# Designing a minibinder for the sarcosine oxidase gamma subunit

Our target is an Alphaproteobacteria protein of the sarcosine oxidase gamma subunit family, or possibly one domain of it.

Here is its sequence: MADRSGFWTTPPEALAGEGIVVRLLPPVPQIMVSGDLDGFAAAHGLPPPLGLLAATAGPRYALRLARNRMLAVGIGLDPAAGGWVDGAALTPMTGALAVIGITGENAMALVARATAIDPRRPSASAALMFAGATAALCRHDGGLRLHLDRGLVPWLMSWCAATDLFRAPGN

And here is the starting binder: NNSGFFLSAAAQARPMALDVIRMAREAKSEERLKAVMRLGGDFIETHPKYEKLADILDKIYEEKFG

The predicted pose of the binder on its target:
């Protein structure tokens, strides 16, 4: 039987490692949009939805998740107000999706451990599997932002802590 | 469902368990493999139906360092 003694620490809301910080951001307004994405973006003054690791700054942006689905960020919707509006289905996601900031010179080294993506190949979708979880990933203000289910934040922190970026490797 | 793109923790449990196994197989040192096995234990605490993951990780440990 493998030794499991001493493991049961819960990661904090931030984890610092070798040239890297992983941090849970305060809640961010978010709307899931399916359908006429261009119409929604035009109506709300949003830039075109970002692909994988596309760069943005500031509080308002959108992440393309599929051909007809995006996550609008920095715009909130009353939780009771979801529904079909002008060719798009809108679901409030504020509080359901956490946003994780990943900063430091080794931020992309974490991405290489957590994903199978090639960061030099463009993708129209920001969606990926990150540490086994469905997520969306972009560049933001010189770092990265990872959007994922709020309930997976403890897992993500524990997963990060198990990599050699946050633990001394055995060689 | 418009919100269904981001799966719940329960719905993603199988891909998460598979990723723990991958990390264990890729581990190059006993210390890293033990860290992955602790991650696996934490996973089982919140997903008890995946208790067989512990047996898989024990087998990987024996193959590499037993």
């Amino acid at each position: 039987m493998a030794d499991r003694s001493g493991f049961w620490t819960t990661p904090p809301e931030a984890l610092a490692g070798e040239g890297i910080v992983v941090r849970l951001l305060p809640p961010v307004p978010q709307i899931m949009v399916s359908g006429d994405l261009d119409g929604f973006a035009a109506a709300h003054g949003l830039p075109p939805p970002l692909g994988l690791l596309a760069a943005t700054a500031g509080p308002r942006y959108a992440l393309r998740l599929a051909r007809n689905r995006m996550l609008a960020v920095g715009i909130g919707l009353d939780p009771a107000a979801g529904g079909w509006v002008d060719g798009a289905a809108l679901t409030p996601m504020t509080g359901a999706l956490a946003v994780i900031g990943i900063t430091g010179e080794n931020a992309m080294a974490l991405v290489a451990r957590a994903t199978a993506i090639d960061p030099r190949r463009p993708s129209a979708s920001a969606a990926l599997m990150f540490a086994g979880a469905t997520a969306a990933l972009c560049r933001h203000d010189g770092g990265l932002r990872l959007h994922l289910d709020r309930g997976l934040v403890p897992w993500l922190m524990s997963w990060c802590a198990a990599t050699d970026l946050f633990r001394a490797p055995g060689n | 469902n418009n919100s269904g793109f981001f799966l719940s923790a329960a719905a993603q449990a199988r891909p998460m368990a598979l990723d723990v196994i991958r990390m264990a197989r890729e581990a190059k040192s006993e210390e890293r493999l033990k860290a992955v096995m602790r991650l696996g234990g934490d996973f089982i605490e919140t997903h008890p139906k995946y208790e067989k993951l512990a047996d898989i990780l024990d087998k990987i440990y024996e193959e590499k360092f037993g």

Every structure and outcome here is computed rather than measured, so real binding may differ.

## The binder's helices and N-terminal loop

Our first mutant changes binder Met16 to Gln and Asp58 to Phe, and is predicted to underperform the starting design. Met16, in helix 1, lies against target Gly132, Leu152 and Trp155, while Asp58, in helix 3, grazes target Ala2 and Arg4. The mutant cannot be placed reliably, so we have no new contacts to tell us which mutation matters.

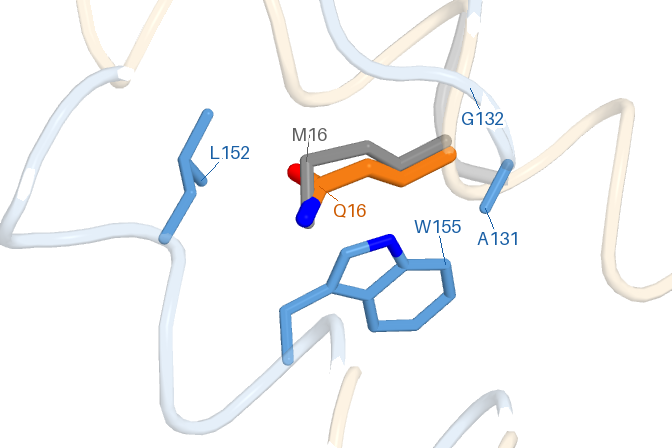
Binder Met16 to Gln, with the old side chain gray, the new one orange, and target Ala131, Gly132, Leu152 and Trp155 blue. Throughout, dashed lines are the polar contacts of just the one model drawn; the text follows the consensus of the predictions, so the two can differ.

Changing Asn2 to Phe and Ala35 to Trp is expected to make the binder bind worse. Asn2, in the N-terminal loop, hydrogen-bonds to target Ser34, Thr91 and nearby backbone, which a phenyl ring cannot do. Ala35, in helix 2, just reaches target Ala162, where tryptophan might be crowded. Without a dependable model of this complex, both explanations remain guesses.

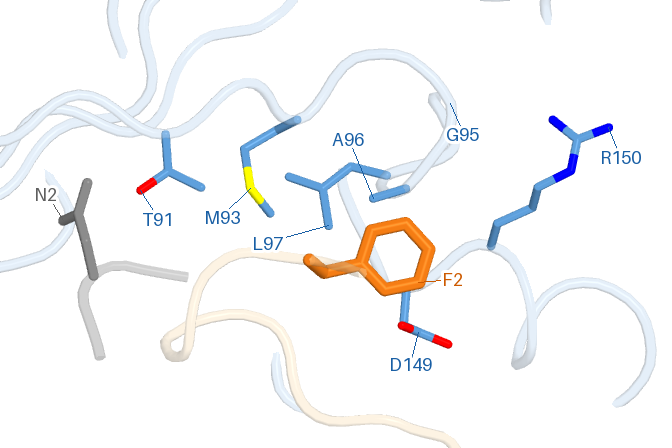
Binder Asn2 to Phe, overlaid on the earlier pose near target Thr91, Met93 and Leu97.

For Met23 to Trp with Asp58 to Phe, estimated affinity is lower than the starting design's. Binder Met23 rests on target Trp159 and Ala162, where a flexible chain may fit more easily than a rigid ring. But no clear binding arrangement emerges, and the phenylalanine at 58, shared with our first mutant, could equally be responsible.

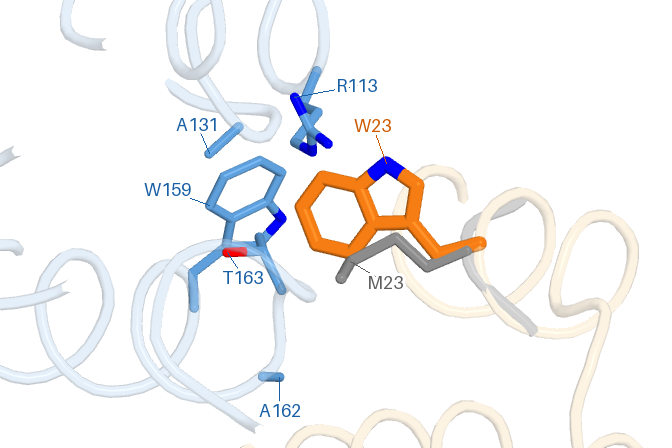
Binder Met23 to Trp, overlaid on the earlier pose near target Trp159, Ala162 and Thr163.

With Asn1 to Glu and Asn2 to Ser, the binder is modelled to hold the target about as firmly. Neither new residue keeps a steady contact, so Asn2's hydrogen bonds look dispensable here, although binder Met23 and Arg32 may compensate by reaching target Thr163 and Ala162, respectively. We stay with the starting design.

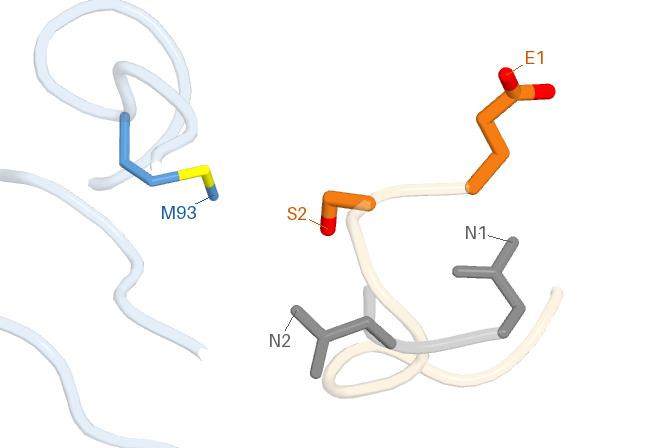
Binder Asn1 to Glu and Asn2 to Ser near target Met93, with the old binder overlaid on the new pose.

Now take Pro15 to Leu with Thr46 to Asp. This mutant is predicted to outperform the starting design by a wide margin. Binder Pro15 touches target Met129 and Gly132; leucine keeps only Met129, and position 46 has no steady contact before or after. Meanwhile the binder shifts, bringing its Phe5 against target Ala135 and Ala136, with a backbone hydrogen bond to Thr134. Replacing proline may regularize helix 1, but we cannot separate the mutations. We carry both forward.

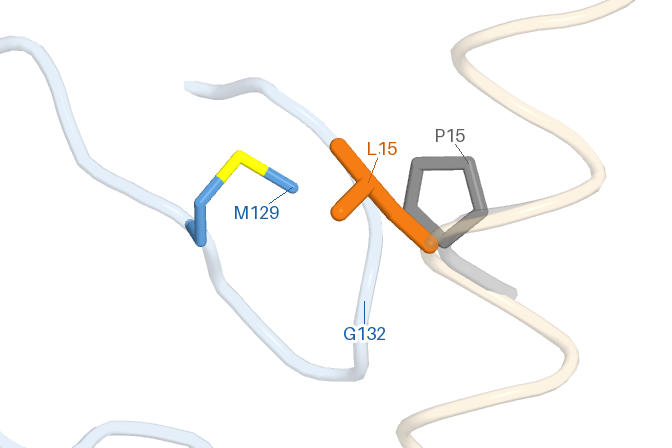
Binder Pro15 to Leu beside target Met129 and Gly132.

## The target's strands and the Arg167 loop

Changing Phe5 to Asn and Glu45 to Met is expected to make this new binder bind far worse. Phe5 sits among target Leu65, Leu97, Ala135 and Ala136, a greasy setting that probably suits an amide poorly. Binder Glu45 forms a salt bridge with target Arg4, which methionine cannot make. Either loss could matter, and the mutant's placement is too uncertain to inspect.

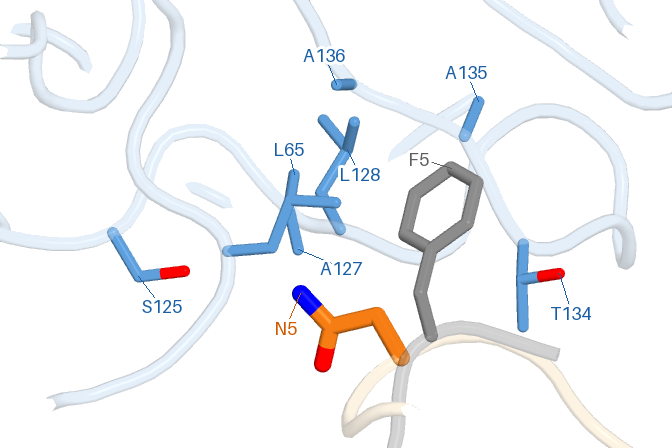
Binder Phe5 to Asn, overlaid on the earlier pose near target Leu65, Thr134, Ala135 and Ala136.

For Gly4 to Ser with Arg32 to Ser, estimated affinity is higher than that of the best design so far. Binder Ser4 hydrogen-bonds to target Arg69, which glycine only brushes. At binder position 32, we trade a salt bridge with target Asp164 and a hydrogen bond to Ala162's backbone for a hydrogen bond to target Arg167. Binder Arg38 also no longer sits close to that arginine, so reduced repulsion may contribute. We keep both serines.

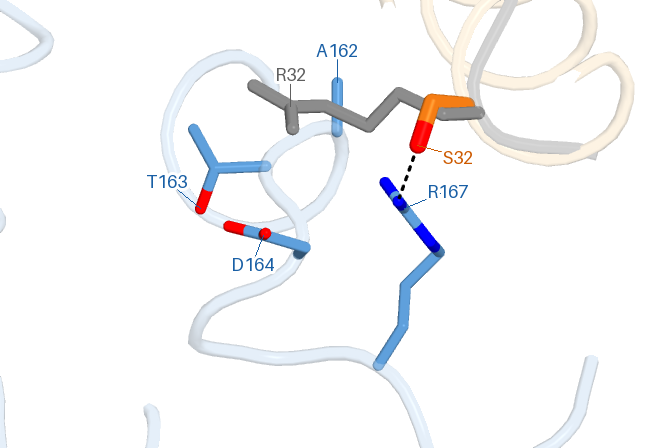
Binder Arg32 to Ser beside target Ala162, Thr163, Asp164 and Arg167.

## The target's tryptophan helix and hydrophobic patch

With Asp19 to Glu and Val20 to Ile, the binder is modelled to hold the target more firmly. Glutamate retains aspartate's contacts with target Ala131 and Gly132 and its hydrogen bond to Trp159, and its longer chain also lies against Trp155 and Trp159. Isoleucine, like valine, touches target Trp155. Fuller coverage of these rings plausibly helps, even though binder Leu39 and Phe43 give up some tryptophan contact. Both mutations join the best design so far.

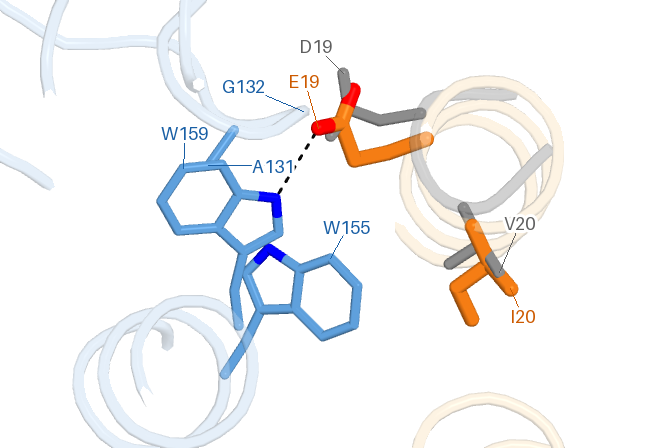
Binder Asp19 to Glu and Val20 to Ile beside target Ala131, Gly132, Trp155 and Trp159.

Next, Phe5 to Ala with Ala9 to Leu is predicted to fall far short of that design. Binder Phe5 now spans target Met32, Leu65, Leu97, Thr134, Ala135 and Leu148; alanine merely skims Met32 and Arg69. Position 9 makes no steady contact either way. The binder shifts, and its Phe6 moves onto target Thr134 and Ala135, abandoning Met93, Ala96 and Asp149, perhaps to fill the vacancy.

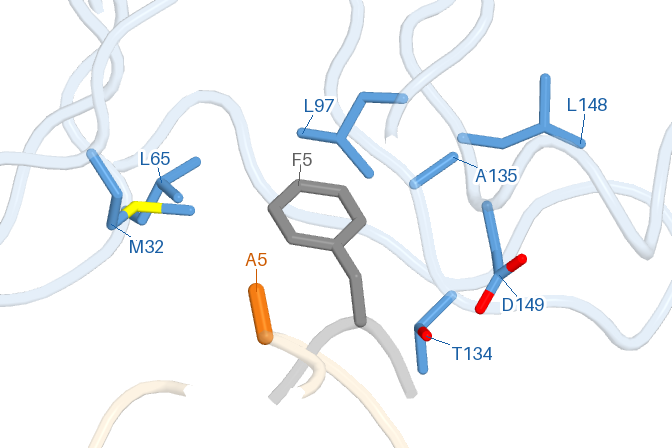
Binder Phe5 to Ala among target Met32, Leu65, Leu97 and Leu148.

Changing Glu19 to Asn and Ala35 to Glu is expected to weaken binding. Binder Asn19 preserves the hydrogen bond to target Trp159 but loses the packing against both tryptophans, suggesting that reach matters. Binder Glu35, meanwhile, scarcely meets target Ala162, where alanine sits comfortably. Either change could be costly.

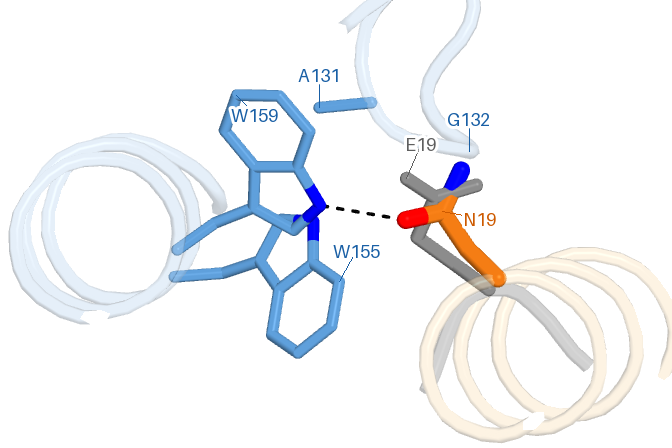
Binder Glu19 to Asn beside target Ala131, Gly132, Trp155 and Trp159.

For Met16 to Gln with Glu26 to Asn, estimated affinity is close to that of the best design so far. Glutamine, similar in length to methionine, still leans on target Trp155, and binder position 26 has no lasting contact in either form. So the glutamine from our first mutant appears tolerable in this background, though we adopt neither mutation.

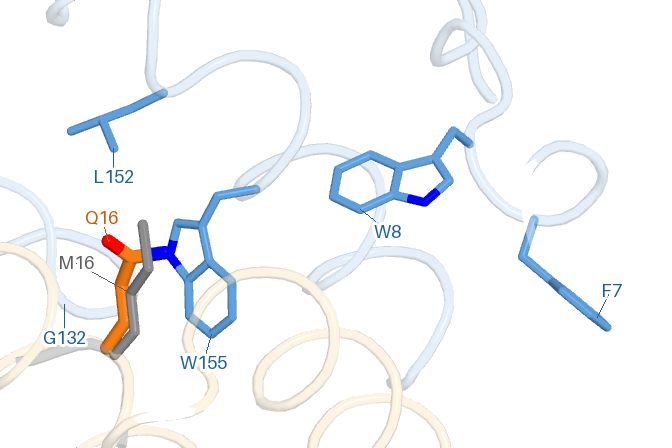
Binder Met16 to Gln near target Gly132, Leu152 and Trp155.

With Ser8 to Leu and Glu19 to Arg, the binder is modelled to hold the target far less firmly. Ser8 has no steady target partner, whereas Glu19 hydrogen-bonds to target Trp159. Arginine is bulkier, oppositely charged and unable to accept a hydrogen bond from tryptophan. That makes it the likelier cause, but we have neither a trustworthy complex nor a separate test of the leucine.

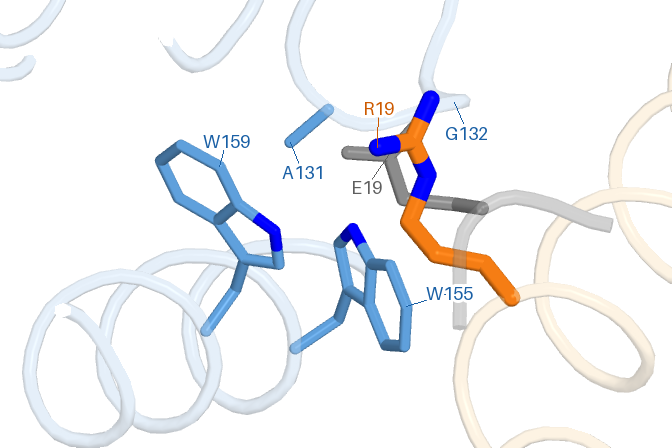
Binder Glu19 to Arg beside target Ala131, Gly132, Trp155 and Trp159.

Asn2 to His with Leu39 to Trp is predicted to underperform the best design so far. Binder Trp39 keeps leucine's contacts with target Trp155, Ser158 and Ala162, adding Trp159 and a hydrogen bond to Ser158. However, binder position 2 loses its hydrogen bond to target Ser34, and binder Leu15 leaves target Met129. Notice that extra contact in one place need not improve the whole interface.

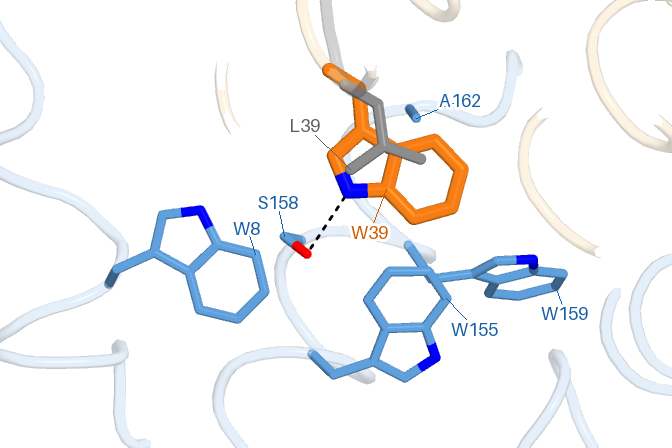
Binder Leu39 to Trp beside target Trp155, Ser158, Trp159 and Ala162.

## The strand surface and flanking loops

Changing Phe5 to Leu and Ala9 to Gln is expected to leave binding about the same. Leucine covers less of the patch but retains target Leu65, Leu97 and Ala135, and makes a backbone hydrogen bond to Thr134. Binder position 9 still has no steady partner. We can infer that an aromatic ring is not essential at position 5. The best design so far stands.

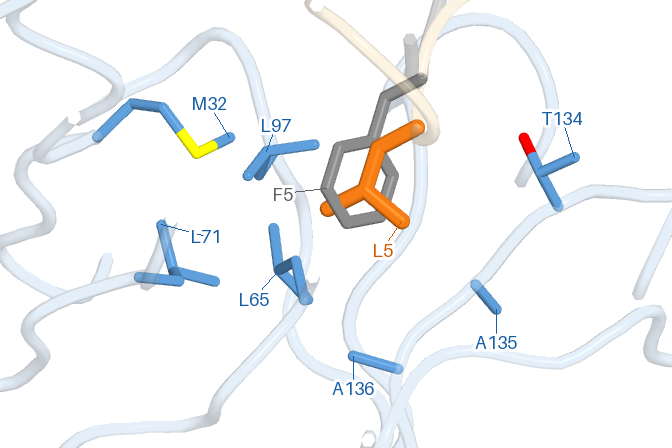
Binder Phe5 to Leu among target Leu65, Leu97, Thr134 and Ala135.

For Phe5 to Ser with Arg22 to Lys, estimated affinity is far lower. Serine withdraws from the hydrophobic patch, only grazing target Leu65, and lysine loses arginine's hydrogen bond to the backbone of target Arg113. Both may contribute, but every mutant with a small or polar residue at binder position 5 shows a large predicted loss.

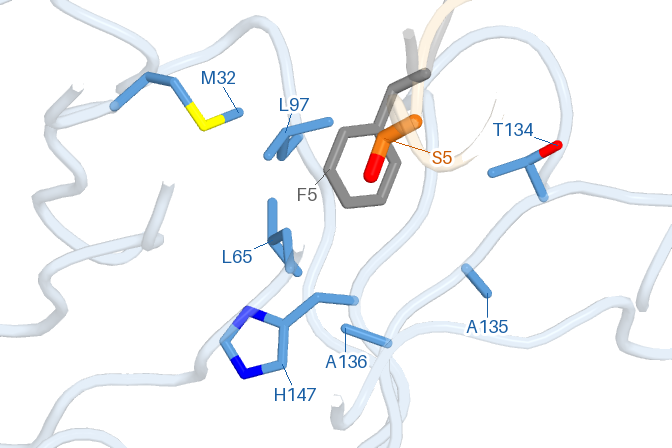
Binder Phe5 to Ser among target Met32, Leu65, Leu97 and Ala135.

With Ala9 to Leu and Ser32 to Tyr, the binder is modelled to hold the target less firmly. Tyrosine gives up serine's hydrogen bond to target Arg167 for glancing contacts, and binder Leu39 loses touch with target Ala162. The ring may be too large here, although we cannot exclude an indirect effect of binder Leu9, which, like alanine, makes no steady contact.

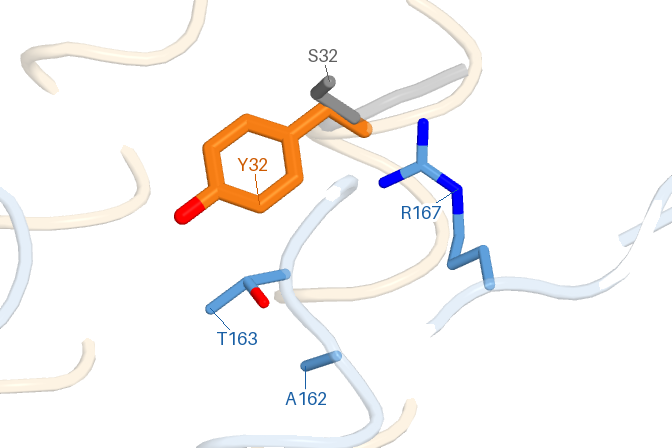
Binder Ser32 to Tyr beside target Ala162, Thr163 and Arg167.

## The whole interface

Our best design overall carries Gly4 to Ser, Pro15 to Leu, Asp19 to Glu, Val20 to Ile, Arg32 to Ser and Thr46 to Asp. It is predicted to bind far better than the start, with a confidently modelled interface.

Here is its sequence: NNSSFFLSAAAQARLMALEIIRMAREAKSEESLKAVMRLGGDFIEDHPKYEKLADILDKIYEEKFG

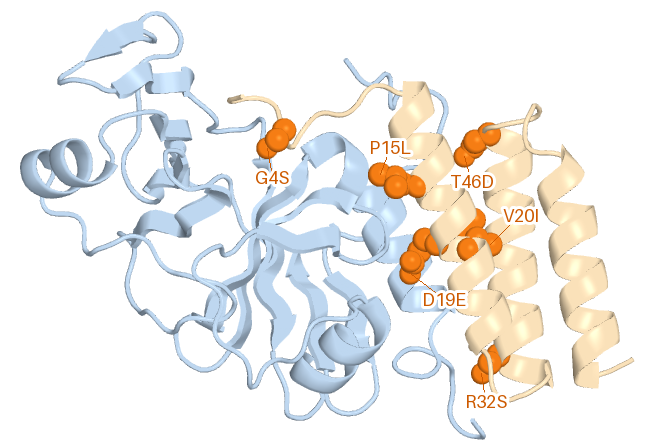
The final complex, with the target pale blue, the binder pale orange and side chains that differ from the start as orange spheres.

So what does this target want? Remembering that our mutations come in pairs, the predictions favor a sizeable hydrophobic residue, Phe or Leu, at binder position 5, against the target's strands. Beside it, binder Phe6 covers target Met93, Ala96 and Leu97.

Along the binder's helices, they favor Leu15 against target Met129, and Glu19, which both lies along the target's tryptophans and accepts a hydrogen bond from Trp159. Binder Ile20, Met23, Ala35 and Leu39 supply nonpolar contact with that target helix, while position 16 accepts Met or Gln. At the edges, binder Arg22 reaches the backbone of target Arg113, and binder Glu31 and a small, polar Ser32 meet target Arg167.

The predictions argue against small or polar residues at binder position 5 and, more tentatively, against Asn or Arg at 19, Glu at 35, and bulky aromatics at 23, 32, 35 or 39.